Side-chain edits in a minibinder against a DUF2693 domain-containing protein

The target is a DUF2693 domain-containing protein, modelled with this sequence: MEKKIFVSEKAKAHLRKVFKCTNPMVWKALNFKSDSELARKIRFTALQQLGGVANWKPEEVETTHEETERTMTLHFGKRVQLVYDRKDGSSHVLVDGLERRCEPGLGIPEFMALSNEVEQMAMSL

The starting design is a 64-residue minibinder: QEYLEFSEEGKEEFKKQLEKAGEKYPDSKEFKEFPELYKENSKSNSRSLYILFLLFLWFLKSNQ

Predicted starting complex, target first:
């Protein structure tokens, strides 16, 4: 199934203004016809801020977990992992095996918020 | 592969277990936080509540 993110015309206008890009570029991003950093940012913004609706469900993204006494690792599909260290609250986001984000000192509420953001980021890739 | 989807009965049981843990471990910051996080996440998507459930079980194991 071809992936698509649906947004309003107002949201498309907002995306054009914020990212200083054209209608064709927004269309390519929302239809997964571009894999550029700009396209990924457009998709993330659409999902997170503009009420974008994916034509696939979040539950269809493969999610697994594993744990030790100190860490829990959440897998959002094959490319994205989120690691929480309960001893110091550090959280690490890995994309394609590389750390892209590290947050120190997160409590559980902050980690829950991060996990929701990471889910949307994984969907935007 | 599939997320644990909570029936209404399952949600109520999870809530009860959170309350029991808070009573059993009154000095734990984490166990005091879980009931409030349940309220915030019980009406969101099922993944958020499932992740909260995994965290709860993980912390509960550490205290047994």
């Amino acid at each position: 199934m071809e992936k698509k993110i649906f947004v309003s015309e107002k949201a498309k206008a907002h995306l054009r203004k914020v990212f200083k890009c054209t209608n064709p570029m927004v269309w390519k991003a929302l239809n997964f016809k571009s894999d550029s950093e700009l396209a990924r940012k457009i998709r993330f913004t659409a999902l997170q801020q503009l009420g974008g609706v994916a034509n696939w469900k979040p539950e269809e993204v493969e999610t697994t977990h594993e744990e030790t006494e100190r860490t829990m690792t959440l897998h959002f599909g094959k490319r994205v992992q989120l690691v929480y260290d309960r001893k110091d609250g550090s959280s690490h986001v890995l994309v394609d095996g590389l750390e892209r984000r590290c947050e120190p000192g997160l409590g559980i509420p902050e980690f829950m918020a991060l996990s929701n953001e990471v889910e949307q980021m994984a969907m935007s890739l | 592969q599939e997320y644990l989807e909570f029936s209404e009965e399952g949600k109520e049981e999870f809530k009860k277990q959170l309350e029991k843990a808070g009573e059993k471990y009154p000095d734990s910051k984490e166990f005091k936080e879980f009931p409030e996080l349940y309220k915030e996440n019980s009406k969101s998507n099922s993944r958020s509540l499932y992740i909260l459930f995994l965290l709860f079980l993980w912390f509960l194991k550490s205290n047994q």

All structures and effects on binding described here are computed predictions, not measurements.

Round 1 applies L37->A/S62->A to the starting design, the first baseline. Binder L37, in helix 2, rests on target I108 and P109, while S62, in helix 3, hydrogen-bonds to target R86. The pair is predicted to make the binder bind better, and both edits are carried forward. The alanines touch the same partners, without that hydrogen bond, and binder E33 gains a bond to the target I108 backbone. A smaller residue at 37 may let helix 2 settle closer, though neither edit is isolated.

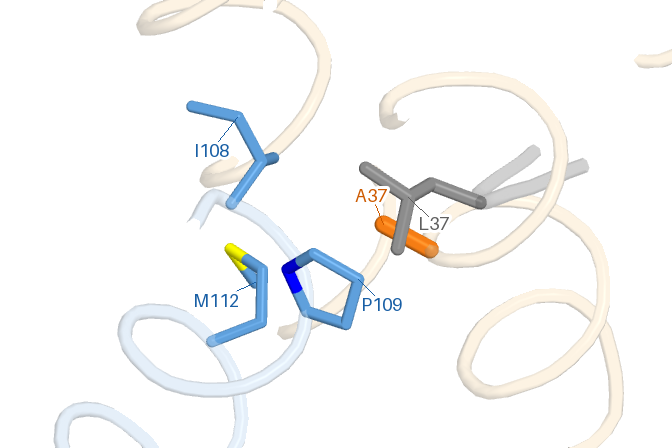
L37->A beside target I108, P109 and M112, with the old side chain gray, the new one orange and target residues blue. Each close-up shows one of several predicted models, with close polar atoms joined by dashes; the discussion ignores those that don't recur across predictions.

Round 2 tries Q1->N/E36->L/S48->R. Terminal Q1 grazes target E60, E36 in helix 2 lies against target P109, and S48 in helix 3 hydrogen-bonds to target N116. The modelled complex appears more stable, and all three edits join the baseline. N1 bonds to the target E59 backbone, L36 only brushes target P109, and R48 lies against target N116. Binder R47 also regains bonds to the backbone of target P58 and V61, lost in round 1. Better anchoring along this stretch may explain the gain.

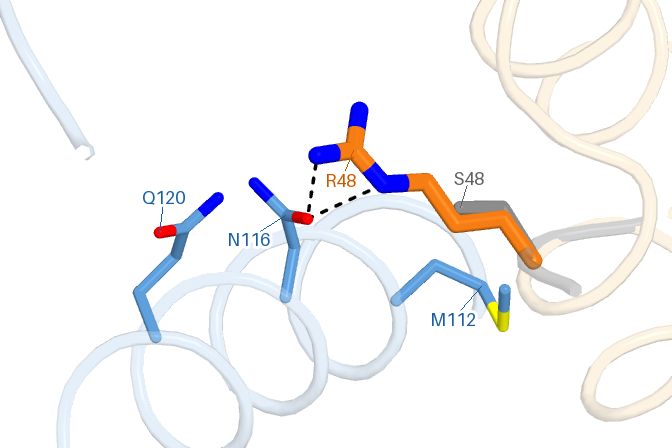
S48->R beside target M112, N116 and Q120.

Round 3 makes A37->V/L55->T/W58->S. A37 touches target I108 and P109. In helix 3, L55 meets target F111, while W58 sits among target E67, R70, T71, M72, Y84 and R86 and bonds to the target T68 backbone. Predicted affinity falls far below the baseline. The binder shifts, with V37 reaching target M112, T55 adding target M72, and S58 contacting only target H65 and M72. Losing two large hydrophobic side chains probably leaves helix 3 poorly seated.

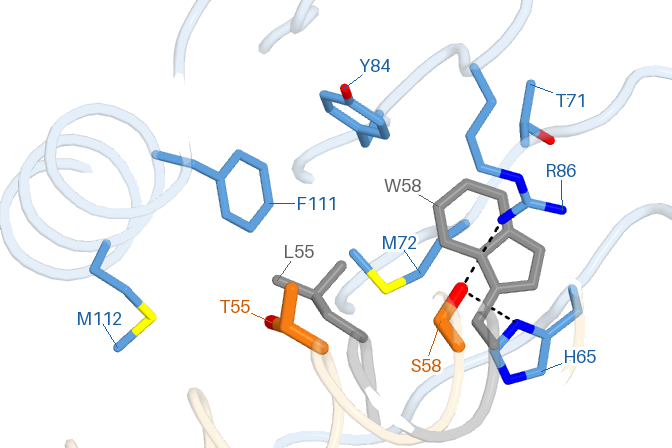
W58->S/L55->T among target H65, M72, Y84, R86 and F111.

Round 4 combines Y3->P/W58->S, replacing an N-terminal loop residue that leans on target E59 and the tryptophan lodged between target E67 and Y84. The binder is expected to bind less avidly than the baseline. P3 has no lasting contact, and S58 keeps only target M72 and a hydrogen bond to target R86. Serine probably cannot replace the broad surface of the indole ring.

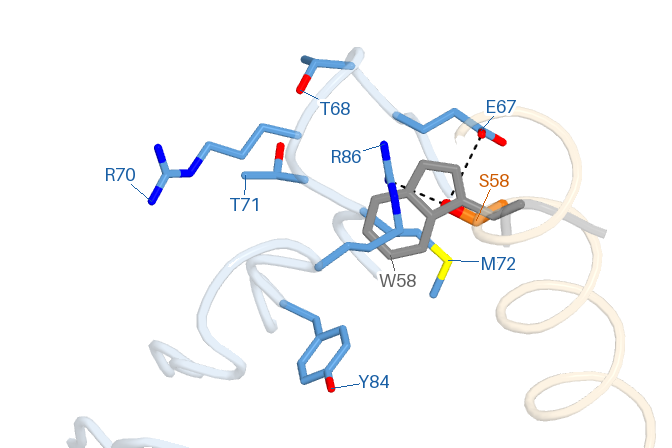
W58->S among target E67, T68, R70, M72, Y84 and R86.

Round 5 introduces N41->Y/L55->T/W58->S. N41, in helix 2, touches target M112, while L55 meets target F111 and W58 fills its pocket. These edits are predicted to make the binder bind much worse than the baseline. Y41 keeps the same partner, T55 touches target I108 and F111, and S58 loses target E67, T68, R70 and T71. The two helix 3 edits shared with round 3 are the likely cause.

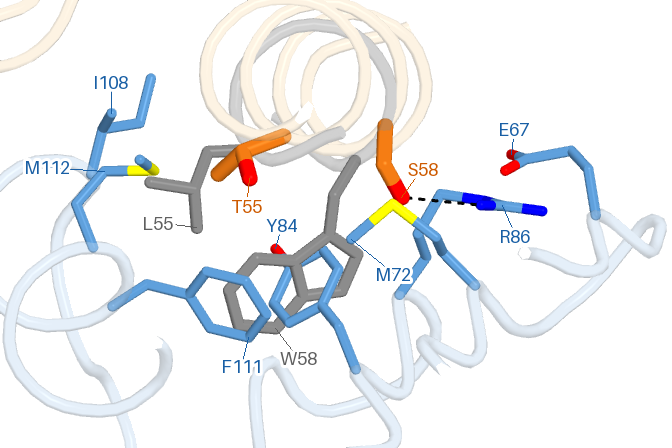
W58->S/L55->T near target M72, Y84, R86, I108 and F111, with the old binder laid onto the new pose.

Round 6 tests A37->V/L55->T, at positions facing target I108 and P109, and target F111, respectively. The computed complex appears less stable than the baseline. V37 adds target M112 and T55 adds target M72, so extra contacts need not mean a better fit. The loss is smaller than in round 3, which differs only by W58->S, supporting a contribution from the tryptophan itself.

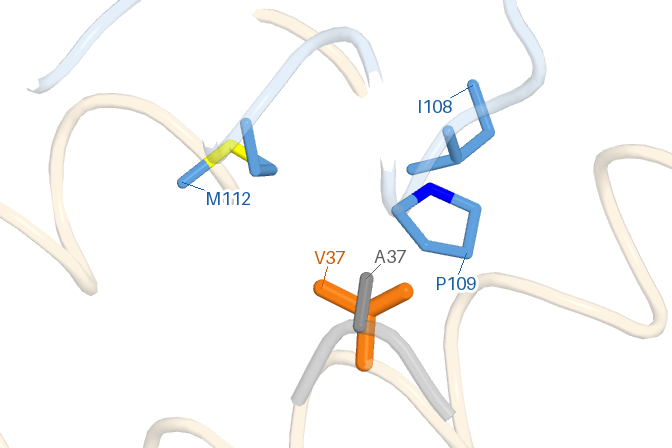
A37->V beside target I108, P109 and M112.

Round 7 pairs Y3->P/A37->V, where Y3 touches target E59 and A37 touches target I108 and P109. Modelled affinity falls relative to the baseline. P3 lets go of the target, and V37 again extends to target M112 as binder N41 loses that contact. Branched valine may crowd a close-fitting surface, although the missing tyrosine could also matter.

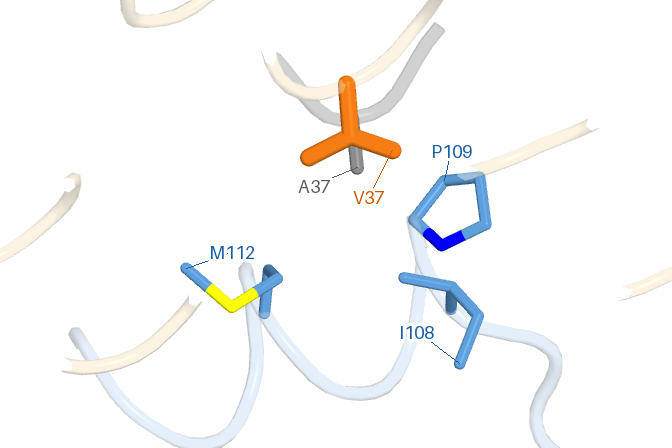
A37->V facing target I108, P109 and M112.

Round 8 applies A37->V/W58->S, changing the alanine against target I108 and P109 and the tryptophan beside target M72 and Y84. In the prediction, the binder may well bind less avidly than the baseline. V37 adds target M112, while S58 retains only target M72 and R86. Round 3, which also carries L55->T, suffers more, suggesting that the leucine matters in this background.

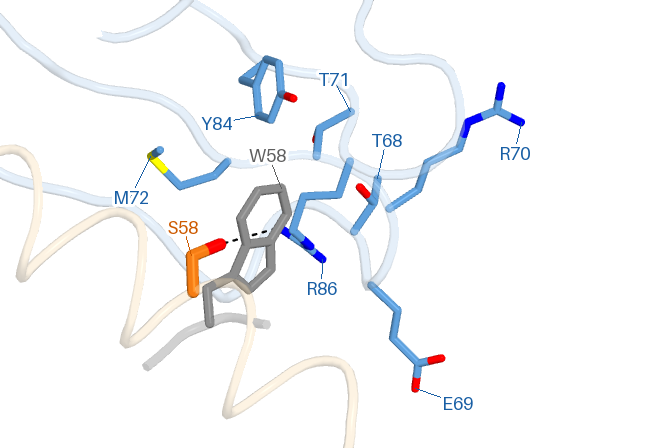
W58->S among target T68, R70, M72, Y84 and R86.

Round 9 makes A37->V/E40->K, both in helix 2. A37 rests on target I108 and P109, and E40 skims the latter. The edits are predicted to make the binder bind worse than the baseline. K40 finds no steady partner, while V37 again reaches target M112. Since position 40 is peripheral, valine is the likelier cause, but the charge reversal cannot be excluded.

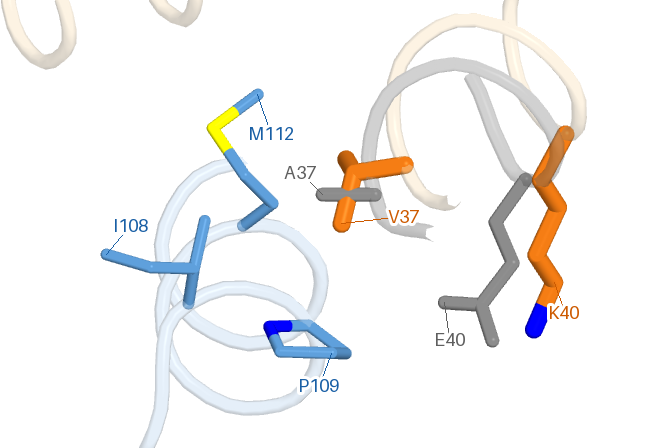
A37->V/E40->K near target I108, P109 and M112.

Round 10 tries L55->T/W58->S, replacing the leucine on target F111 and the tryptophan in the neighbouring pocket. The modelled complex appears far less stable than the baseline. The binder moves on the target, leaving T55 against target M72 and F111 and S58 against target M72 alone. This pair thus suffices for a large loss, probably because small polar residues cannot sustain the hydrophobic face of helix 3.

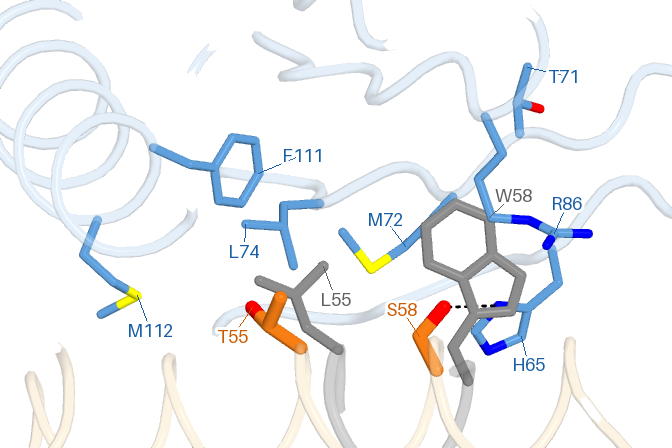
W58->S/L55->T among target H65, M72, L74, R86 and F111.

Round 11 combines Y3->P/A37->V/L55->T. The old residues touch target E59, target I108 and P109, and target F111, respectively. Predicted affinity drops below the baseline. P3 just grazes target E60, while V37 and T55 repeat their round 6 contacts. Retaining binder W58 may be what limits the damage.

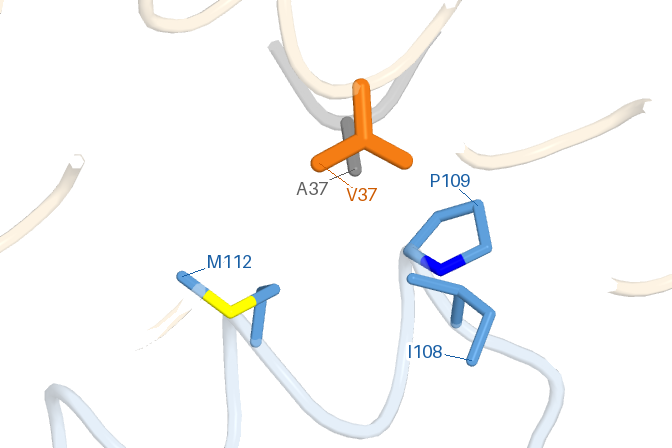
A37->V next to target I108, P109 and M112.

Round 12 introduces Y3->K/F14->M/W58->S. Y3 leans on target E59, F14 in helix 1 has no regular target partner, and W58 occupies its pocket. The binder is expected to bind less avidly than the baseline. Neither K3 nor M14 holds the target, while S58 touches target M72 and hydrogen-bonds to target E67 and R86. These polar bonds seem a poor substitute for the ring, though the other edits may contribute.

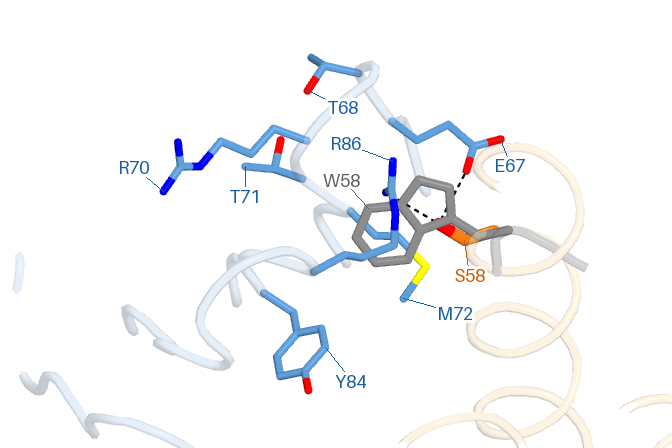
W58->S among target E67, R70, M72, Y84 and R86.

Round 13 tests L52->P/L54->I in helix 3, where L52 contacts target M112 and L54 contacts target H65 and M72. The pair is predicted to make the binder bind far worse than the baseline. No reliable placement emerges, so contacts cannot explain the result. Proline lacks the amide hydrogen needed for helical bonding and plausibly disrupts the helix.

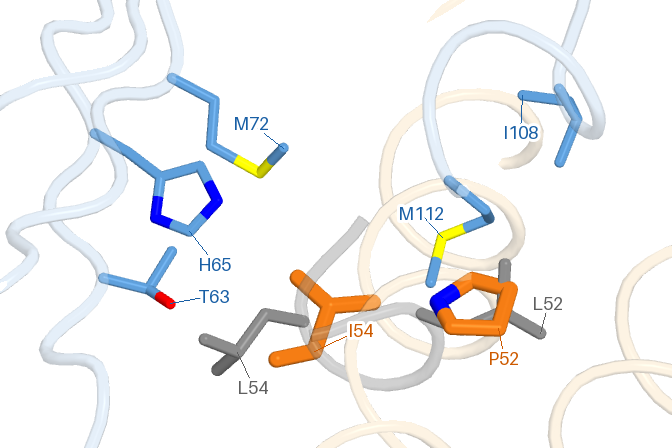
L54->I/L52->P near target T63, H65, M72 and M112.

Round 14 applies A37->V/E40->I/A62->S. A37 sits on target I108 and P109, while E40 and A62 lightly brush target P109 and R86, respectively. The computed complex appears less stable than the baseline. S62 recovers its original bond to target R86, I40 makes no lasting contact, and V37 adds target M112. The restored bond apparently cannot offset the suspected crowding by valine.

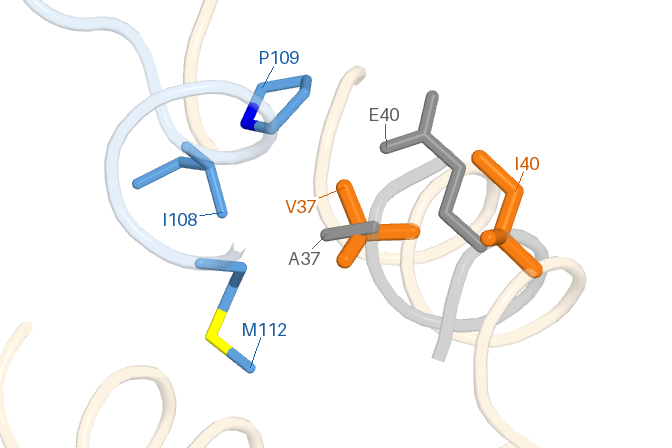
A37->V/E40->I near target I108, P109 and M112.

Round 15 makes N1->Q/P35->K/L55->V. N1 bonds to the target E59 backbone, P35 in helix 2 has no steady target partner, and L55 meets target F111. Predicted affinity falls relative to the baseline. Neither Q1 nor K35 engages the target, and V55 only skims target M72, I108 and F111. Position 55 may need the reach of leucine as well as its hydrophobicity, but the lost terminal bond confounds this reading.

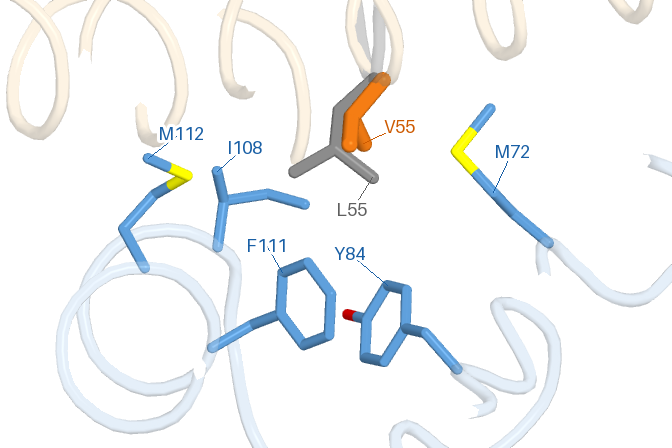
L55->V among target M72, Y84, I108 and F111.

Round 16 tries F59->W/A62->Y in helix 3. F59 lies against target Y84, R86 and I108, and A62 scarcely reaches target R86. As modelled, the binder may well bind less avidly than the baseline. W59 keeps the same partners, while Y62 hydrogen-bonds to target E69 and rests on target R86. These local contacts do not explain the loss. Added bulk may disturb helix 2, where binder A37 loses target I108.

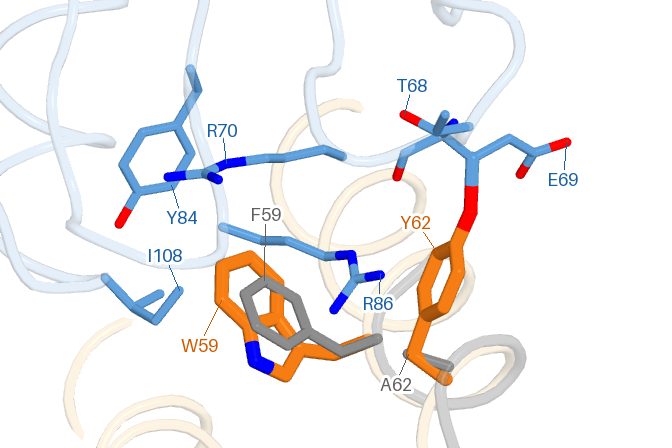
F59->W/A62->Y among target E69, Y84, R86 and I108.

Round 17 pairs E2->K/L55->T. E2, in the N-terminal loop, bonds backbone to backbone with target T63, touches target T64 and hydrogen-bonds to target H65, while L55 meets target F111. The predicted complex appears less stable than the baseline. K2 touches only target E60, T55 trades target F111 for M72, and binder R47 loses its bonds to target P58, V61 and T63. The charge reversal may unsettle this polar network, though its cost is not separated from that of threonine.

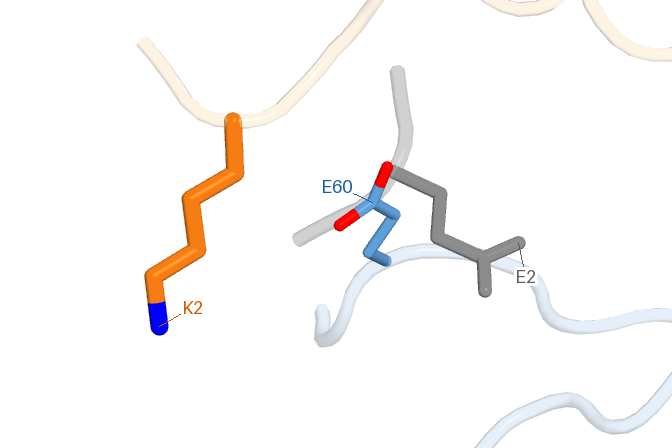
E2->K beside target E60, with the old binder laid onto the new pose.

Round 18 introduces F34->R/L52->F. F34, in helix 2, covers target I108, and L52 contacts target M112. Computed affinity falls far below the baseline. The binder cannot be placed with confidence, so any explanation is tentative. Arginine brings charge to a nonpolar patch, and phenylalanine may be too bulky for the space that leucine fills.

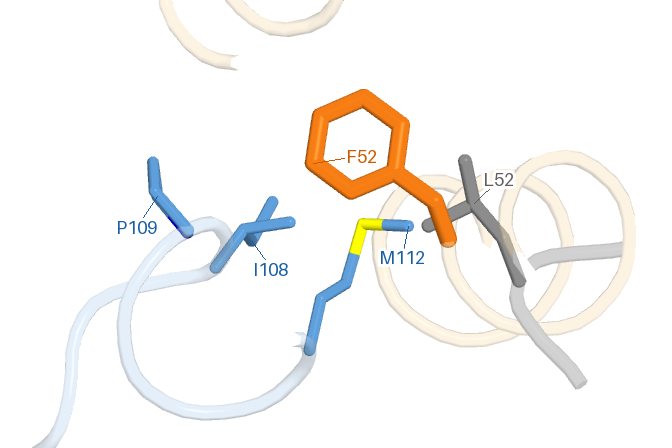
L52->F near target I108, P109 and M112.

The best design overall is the one from round 2, carrying Q1->N/E36->L/L37->A/S48->R/S62->A. It is predicted to bind far better than the starting design, with a confidently modelled interface.

Its sequence is: NEYLEFSEEGKEEFKKQLEKAGEKYPDSKEFKEFPLAYKENSKSNSRRLYILFLLFLWFLKANQ

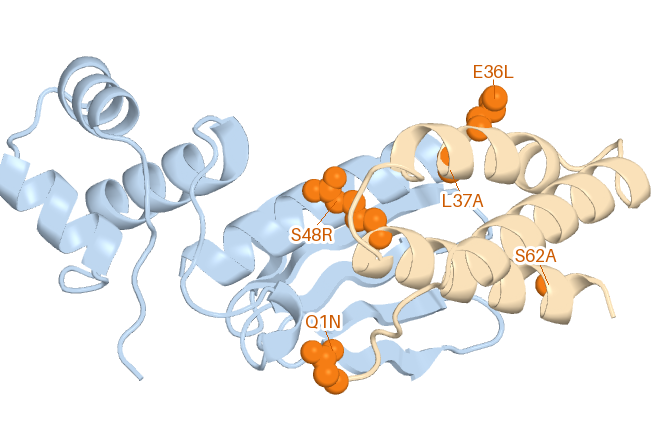
The whole final complex, with the target pale blue, the binder pale orange and side chains that differ from the start as orange spheres.

Against this target, the predictions favor an unbroken helix 3 with a substantial hydrophobic face. Binder W58 supplies a large aromatic ring for the pocket around target M72, Y84 and R86, and binder L55 supplies nonpolar reach toward target F111. Binder I51, L52, L54 and F59 complete this face, although their individual contributions are not isolated. In helix 2, the favored arrangement sets nonpolar F34 against target I108 and small A37 against target I108 and P109.

Around this core, the predictions favor keeping the polar attachments: binder N1 and E2 along target E59 to H65, and the salt bridges from binder R47 to target E119 and from binder K61 to target E67, though neither bridge is tested directly. They most consistently disfavor small polar residues at both 55 and 58. With less certainty, because the edits come in combination, they also argue against valine at 37, proline or phenylalanine at 52, positive charge at 2 or 34, loss of the tyrosine at 3, and extra bulk at 59 and 62.